Researcher: The target is lipoate--protein ligase from a Candidatus Bathyarchaeota archaeon: MSGANSKIFLLALKTLNLSAGSLKIFLFWWFSMLRAEYKAEGGKLIKVQLKKEDDKIGFIRITGDFFMHPEDLIEDFEKALLGCPINEDVITKVIRDFINERRATLLGATPEDFAKCIIKAGGNVG

The starting binder is a nanobody, numbered sequentially rather than by an antibody scheme: DVQLQASGGGSVQAGGSLRLSCVASQNIFGDSFLGWYRQVPGSQRERVALIYKKYIFYAGSVEGRFTISRDNAKNSIYLQMNNLKPEDSAVYYCRADDDGDYWGQGTQVTVSS

The predicted pose of the binder on its target:
Amino acid sequence: MSGANSKIFLLALKTLNLSAGSLKIFLFWWFSMLRAEYKAEGGKLIKVQLKKEDDKIGFIRITGDFFMHPEDLIEDFEKALLGCPINEDVITKVIRDFINERRATLLGATPEDFAKCIIKAGGNVG
Amino acid sequence: DVQLQASGGGSVQAGGSLRLSCVASQNIFGDSFLGWYRQVPGSQRERVALIYKKYIFYAGSVEGRFTISRDNAKNSIYLQMNNLKPEDSAVYYCRADDDGDYWGQGTQVTVSS
């Protein structure tokens, strides 16, 4: 187990105040989570936490330094990606349609940038 | 320009089935995103199903009940709708999106209890 994983274990104990049984469930969930960061040249940092289900997005959390307005759209943005096949072109289309349909303002990242970050998280992990 | 003609709508009781068809005036293969959308008056259009190459994506509310397919030889896409519910009532539109964004005229689906 790497030093980063040990720090996450300690953080879970400190911040979540978990019982022993709940800690086991949290650690299993945390270690099975796929992660990536991506920053295009001239863009802002994107961070993704991802769980796959049958080569589709089963869970996703998106954070980073990009700007999205209205800010509360980020949760709907994450939900719009659930069940999406892990394919860069499909993910880009889904995100672009979300931005257009919701008339969202997105600065510092493009739909393609999010798709690349998701593919980086959900691609072949060794 | 691509023209899309949607058909196959109608009235059906809950639990029933319908098959929607959409015929394109030109070849819609290759890099096109093909899909079915629906709209209830006063609401935004909702993506129901999307097909792109081998990839298929369904709205969570219809997954397991609806099936999108295409027949490249007939320049057509289809939506098989099974176990229909009253909340599936809407105007259904087919869409082809590639170099241009093309929409069909829509076909009404009405599901009664």

How does it sit?

Modeller: All structures and outcomes here are computed predictions, unverified by measurement. The binder's CDR2 residues Y55 and F57 cover a target loop around P85 and the neighbouring helix, which binder F33 and Y52 also touch. In CDR3, binder D97 pairs with target K93, and binder R95 with target D97, though each also sits near a like charge. I'll label target residues as such; the rest are the binder's.

Researcher: F57 rests on target G83, C84, P85 and V94, while D97 pairs with target K93. Could F57Y/D97Y give a tighter hold?

Modeller: No, the predicted hold is far looser, with no reliable placement. Adding a hydroxyl at a largely nonpolar patch and losing a salt bridge may both hurt.

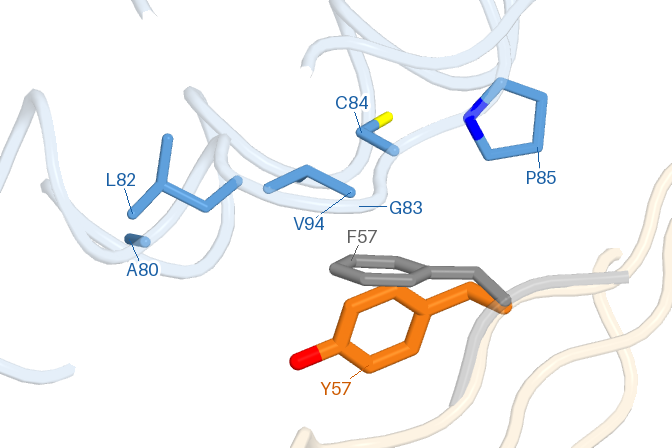
F57Y is overlaid on the baseline pose near target P85 and V94, with the old side chain gray, the new orange and target residues blue. Here and below, any dashes link polar atoms that lie close in one sampled model; the text goes by what most predictions agree on, which may be fewer bonds.

Researcher: F33 touches target D89 and K93, Y52 hydrogen-bonds to that aspartate, and D97 pairs with the lysine. Is F33E/Y52N/D97R an upgrade?

Modeller: No, it's a large predicted downgrade, and its position is uncertain. Repulsion is plausible, with E33 near target D89 and R97 near target K93.

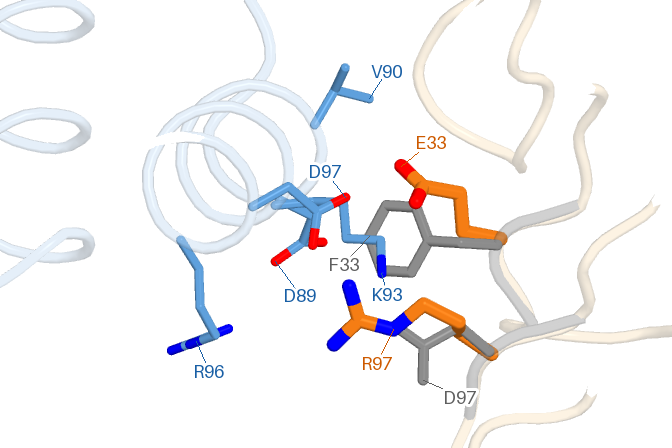
D97R and F33E are overlaid on the baseline pose near target D89 and K93.

Researcher: L50 grazes target V90 and K93; Y55 covers target P85, N87 and V90, hydrogen-bonding to the asparagine. Does L50F/Y55E reduce affinity?

Modeller: No, predicted affinity stays about level, and the baseline stands. E55 keeps the packing without the hydrogen bond, while F50 makes no lasting contact. F57 loses target V94, but I56 gains a backbone hydrogen bond to target K56, perhaps compensating.

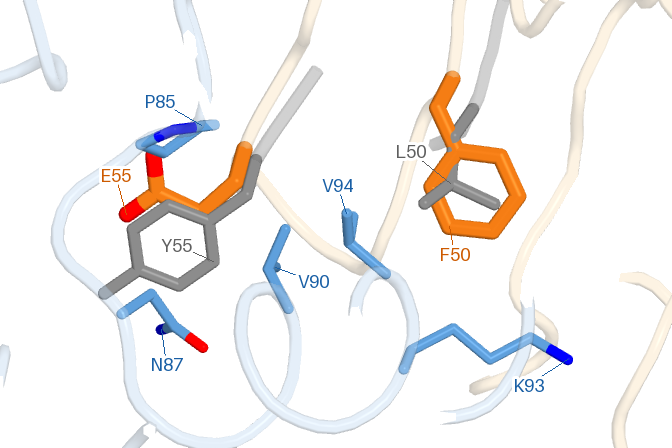
Y55E and L50F appear with target P85, N87 and V90.

Researcher: F33 lies against target D89 and K93, and F57 against the target loop. Could F33Y/F57Y boost binding?

Modeller: No, it's expected to reduce binding. No dependable pose emerges, but since both rings remain, at least one added hydroxyl seems unwelcome here.

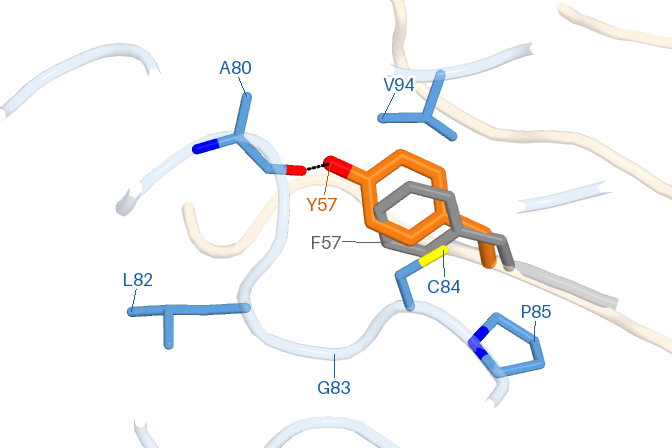
F57Y appears with target G83, C84, P85 and V94.

Researcher: F33Y/R95G alters the ring beside target D89 and removes the arginine paired with target D97. Could it tighten the hold?

Modeller: No, the modelled hold is looser. The contacts are unresolved, though glycine offers no side chain to the target and may make CDR3 floppier.

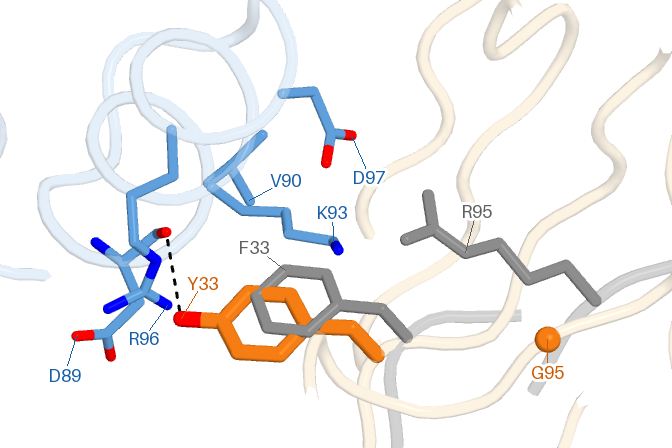
F33Y and R95G appear with target D89, K93 and D97.

Researcher: L50 skims the target helix, and F57 covers the target loop. Is L50F/F57R an upgrade over the baseline?

Modeller: No, it's a steep computed downgrade, without a settled pose. L50F was tolerated alongside Y55E, so suspicion falls on putting charged arginine against a mostly nonpolar surface.

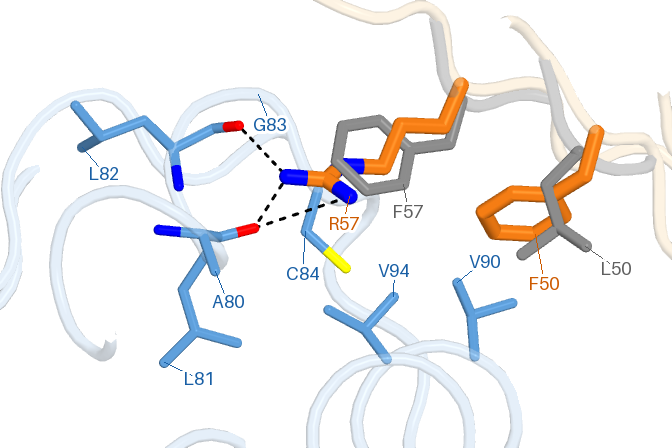
F57R and L50F appear with target C84, V90 and V94.

Researcher: Y52 contacts target D89 and V90, F57 the target loop, and D97 target K93. Does Y52R/F57P/D97S reduce affinity?

Modeller: Yes, predicted affinity falls sharply, and placement is unclear. Two aromatic surfaces disappear, and proline may distort the CDR2 backbone.

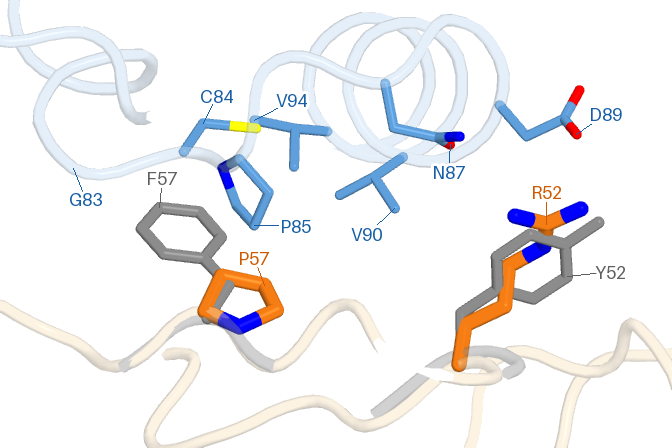
F57P and Y52R are overlaid on the baseline pose near target P85, D89 and V90.

Researcher: F33 and D97 both touch target K93, while Y55 hydrogen-bonds to target N87. Could F33K/Y55H/D97T strengthen binding?

Modeller: No, much weaker binding is predicted, with no trustworthy pose. Adding a positive charge near target K93 while removing its acidic partner may be costly.

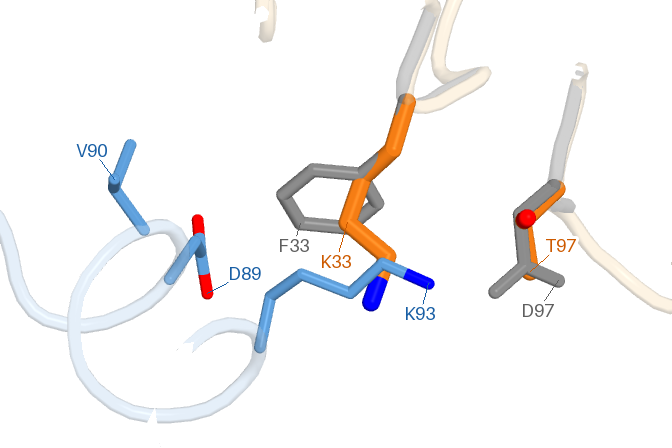
F33K and D97T are overlaid on the baseline pose near target D89, V90 and K93.

Researcher: R95 pairs with target D97 but sits near target K93; binder D97 does the reverse. Could R95Q/D97S give a tighter hold?

Modeller: Yes, the predicted hold is far tighter, and this mutant becomes the baseline. Q95 hydrogen-bonds to target K93, which S97 only brushes. Framework Y37 now hydrogen-bonds to target K93 and D97, packing against the latter. Neutral side chains probably relieve repulsion, and smaller ones may let Y37 approach.

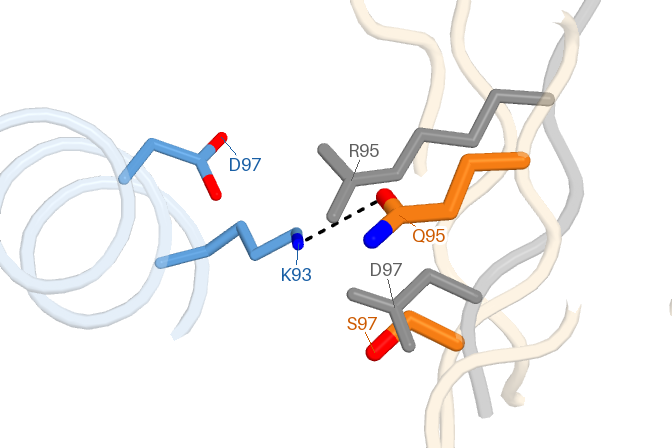
R95Q and D97S appear with target K93 and D97.

Researcher: F33 meets target D89 and K93, Y55 covers target P85, and D101 has no regular partner. Is F33M/Y55R/D101Q an upgrade?

Modeller: No, it's a major predicted downgrade. The geometry is uncertain, but flexible chains may replace the two flat rings poorly.

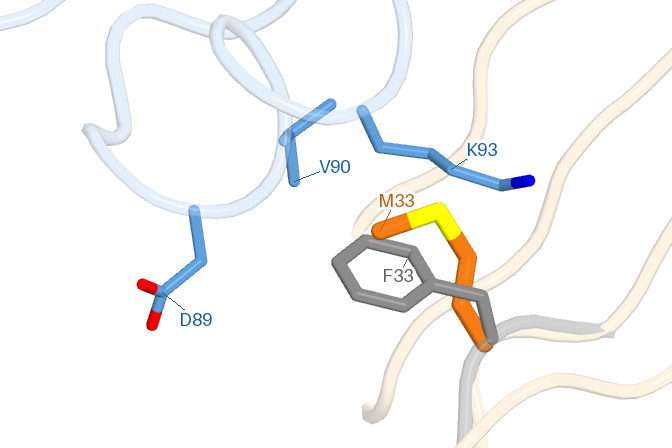
F33M is overlaid on the baseline pose near target D89, V90 and K93.

Researcher: L50 now presses against target K93, and Y55 against target P85, N87 and V90. Does L50Q/Y55I reduce affinity?

Modeller: Yes, computed affinity drops greatly, leaving no clear pose. Polar glutamine may suit the lysine's hydrocarbon stem less well, and branched isoleucine may fit the loop awkwardly.

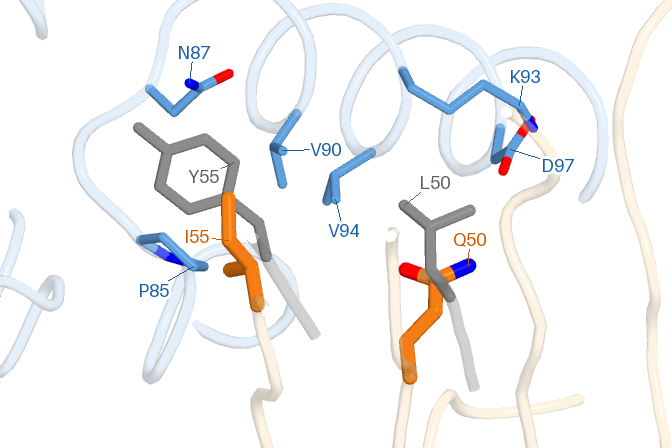
Y55I and L50Q appear with target P85, N87, V90 and K93.

Researcher: F33 touches target D89 and K93, Y52 hydrogen-bonds to that aspartate, and S97 grazes the lysine. Could F33Y/Y52F/S97D boost binding?

Modeller: Yes, it's expected to boost binding, and all three substitutions join the baseline. Y33 keeps its packing and hydrogen-bonds to the backbone of target D89. F52 loses its hydrogen bond but still covers target D89 and V90. D97 regains its salt bridge to target K93 without the earlier like-charge contact. The added bonds may explain the gain, though no substitution is isolated.

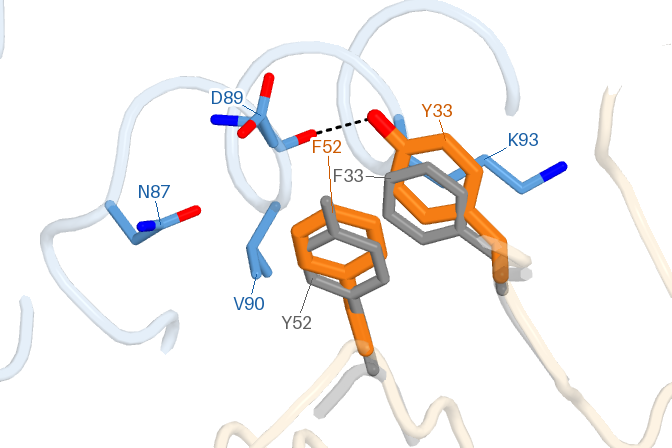
F33Y and Y52F appear with target D89, V90 and K93.

Researcher: Y33 and F52 both meet target D89, while Y55 rests on target P85, N87 and V90. Could Y33N/F52Y/Y55K tighten the hold?

Modeller: No, the modelled hold is much looser, and placement is unreliable. Tyrosine at 52 was workable earlier, so lost ring packing at 33 or 55 seems the likelier cause.

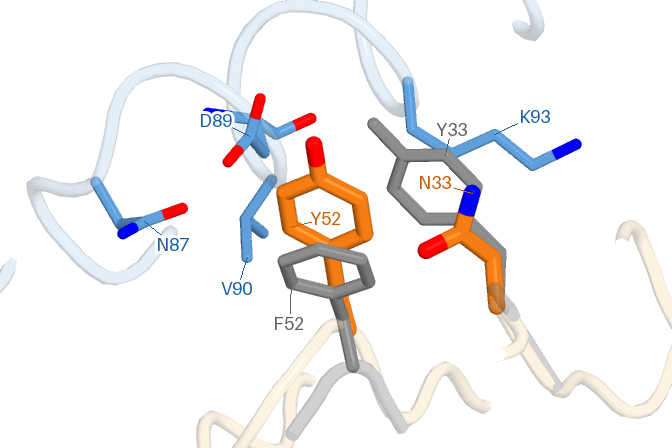
Y33N and F52Y are overlaid on the baseline pose near target D89, V90 and K93.

Researcher: Y55 and F57 share target P85, and D97 pairs with target K93. Is Y55Q/F57L/D97N an upgrade?

Modeller: No, it's a large predicted downgrade with unresolved contacts. Leucine may cover the loop less fully, and asparagine cannot keep the salt bridge.

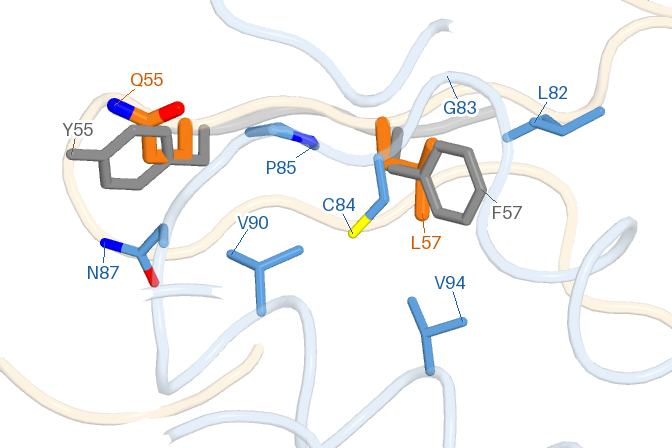
F57L and Y55Q appear with target C84, P85, N87 and V94.

Researcher: L50 touches target K93, I56 brushes target P85, and F57 spans the target loop and V94. Does L50V/I56T/F57S reduce affinity?

Modeller: Yes, predicted affinity falls steeply, with no convincing pose. All three side chains shrink and two turn polar, probably stripping away hydrophobic packing.

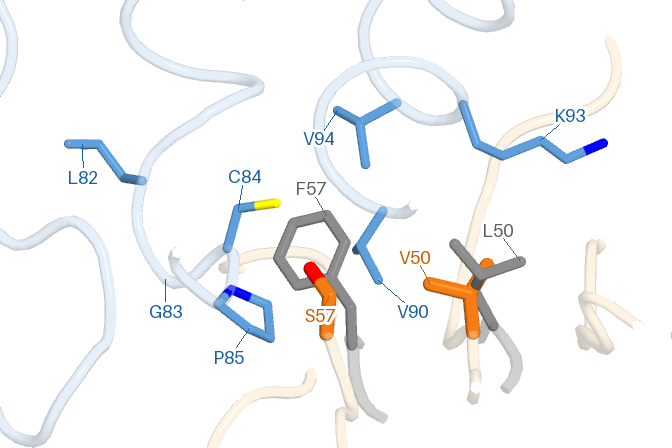
F57S and L50V appear with target P85, K93 and V94.

Researcher: Y55 lies over target P85, N87 and V90, and D97 pairs with target K93. Could Y55T/D97F boost binding?

Modeller: No, binding is expected to weaken greatly. The arrangement is uncertain, but threonine may be too short, and phenylalanine offers the lysine no countercharge.

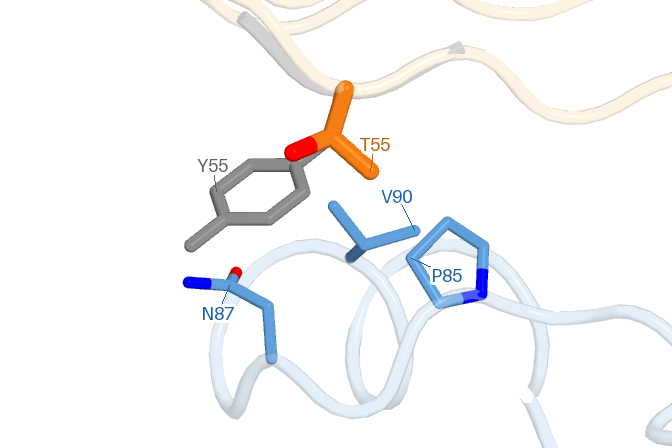
Y55T is overlaid on the baseline pose near target P85, N87 and V90.

Researcher: F52 covers target D89 and V90, beside Y55 on target P85, N87 and V90. Could F52L/Y55L give a tighter hold?

Modeller: No, the predicted hold is far looser. L52 keeps target V90 but loses target D89, while L55 retains its neighbours. Leucines may pack less fully than rings, though the contacts alone don't explain so large a drop.

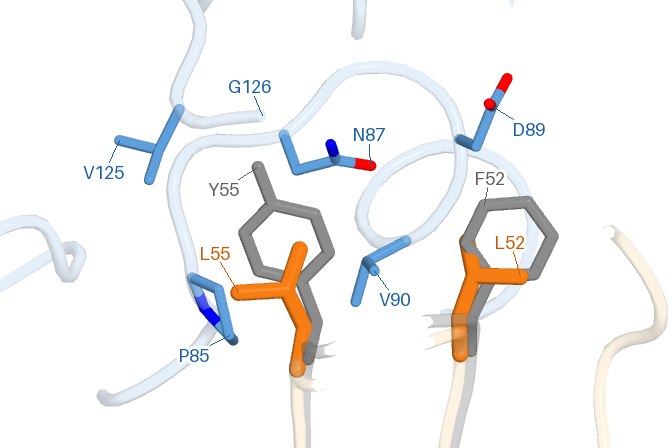
Y55L and F52L appear with target P85, N87, D89 and V90.

Researcher: Which design is best overall?

Modeller: The one carrying F33Y/Y52F/R95Q, with position 97 back to aspartate. Its predicted binding is far better than the starting design's, with moderate confidence in the interface. Its sequence is: DVQLQASGGGSVQAGGSLRLSCVASQNIFGDSYLGWYRQVPGSQRERVALIFKKYIFYAGSVEGRFTISRDNAKNSIYLQMNNLKPEDSAVYYCQADDDGDYWGQGTQVTVSS

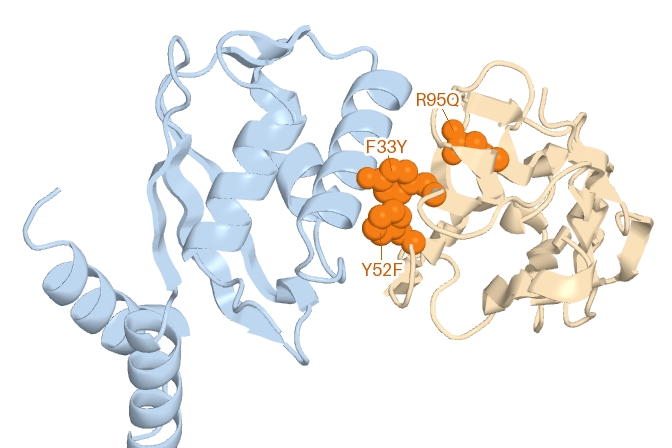
The whole complex shows the target in pale blue, the binder in pale orange and side chains changed from the start as orange spheres.

Researcher: What does this target want from a binder?

Modeller: The predictions favor aromatic cover across its loop and helix: F57 on target G83, C84, P85 and V94, Y55 on target P85, N87 and V90, and F52 on target D89 and V90. Y33 adds packing and a bond to the target backbone, although F33Y also appears in losing mutants, so context may matter.

They also favor complementary partners for the helix's charges. Target K93 takes nonpolar L50, neutral Q95 and acidic D97, while target D97 takes framework Y37 and R47. The largest gain comes with removing like-charge neighbours there, even at the cost of salt bridges.

They discourage crowding like charges together, giving up the rings at 33 and 52, and replacing F57. Every mutant altering F57 fares worse, and at 55 only the one with glutamate breaks even. Because substitutions always come in groups, these preferences for individual positions remain inferences.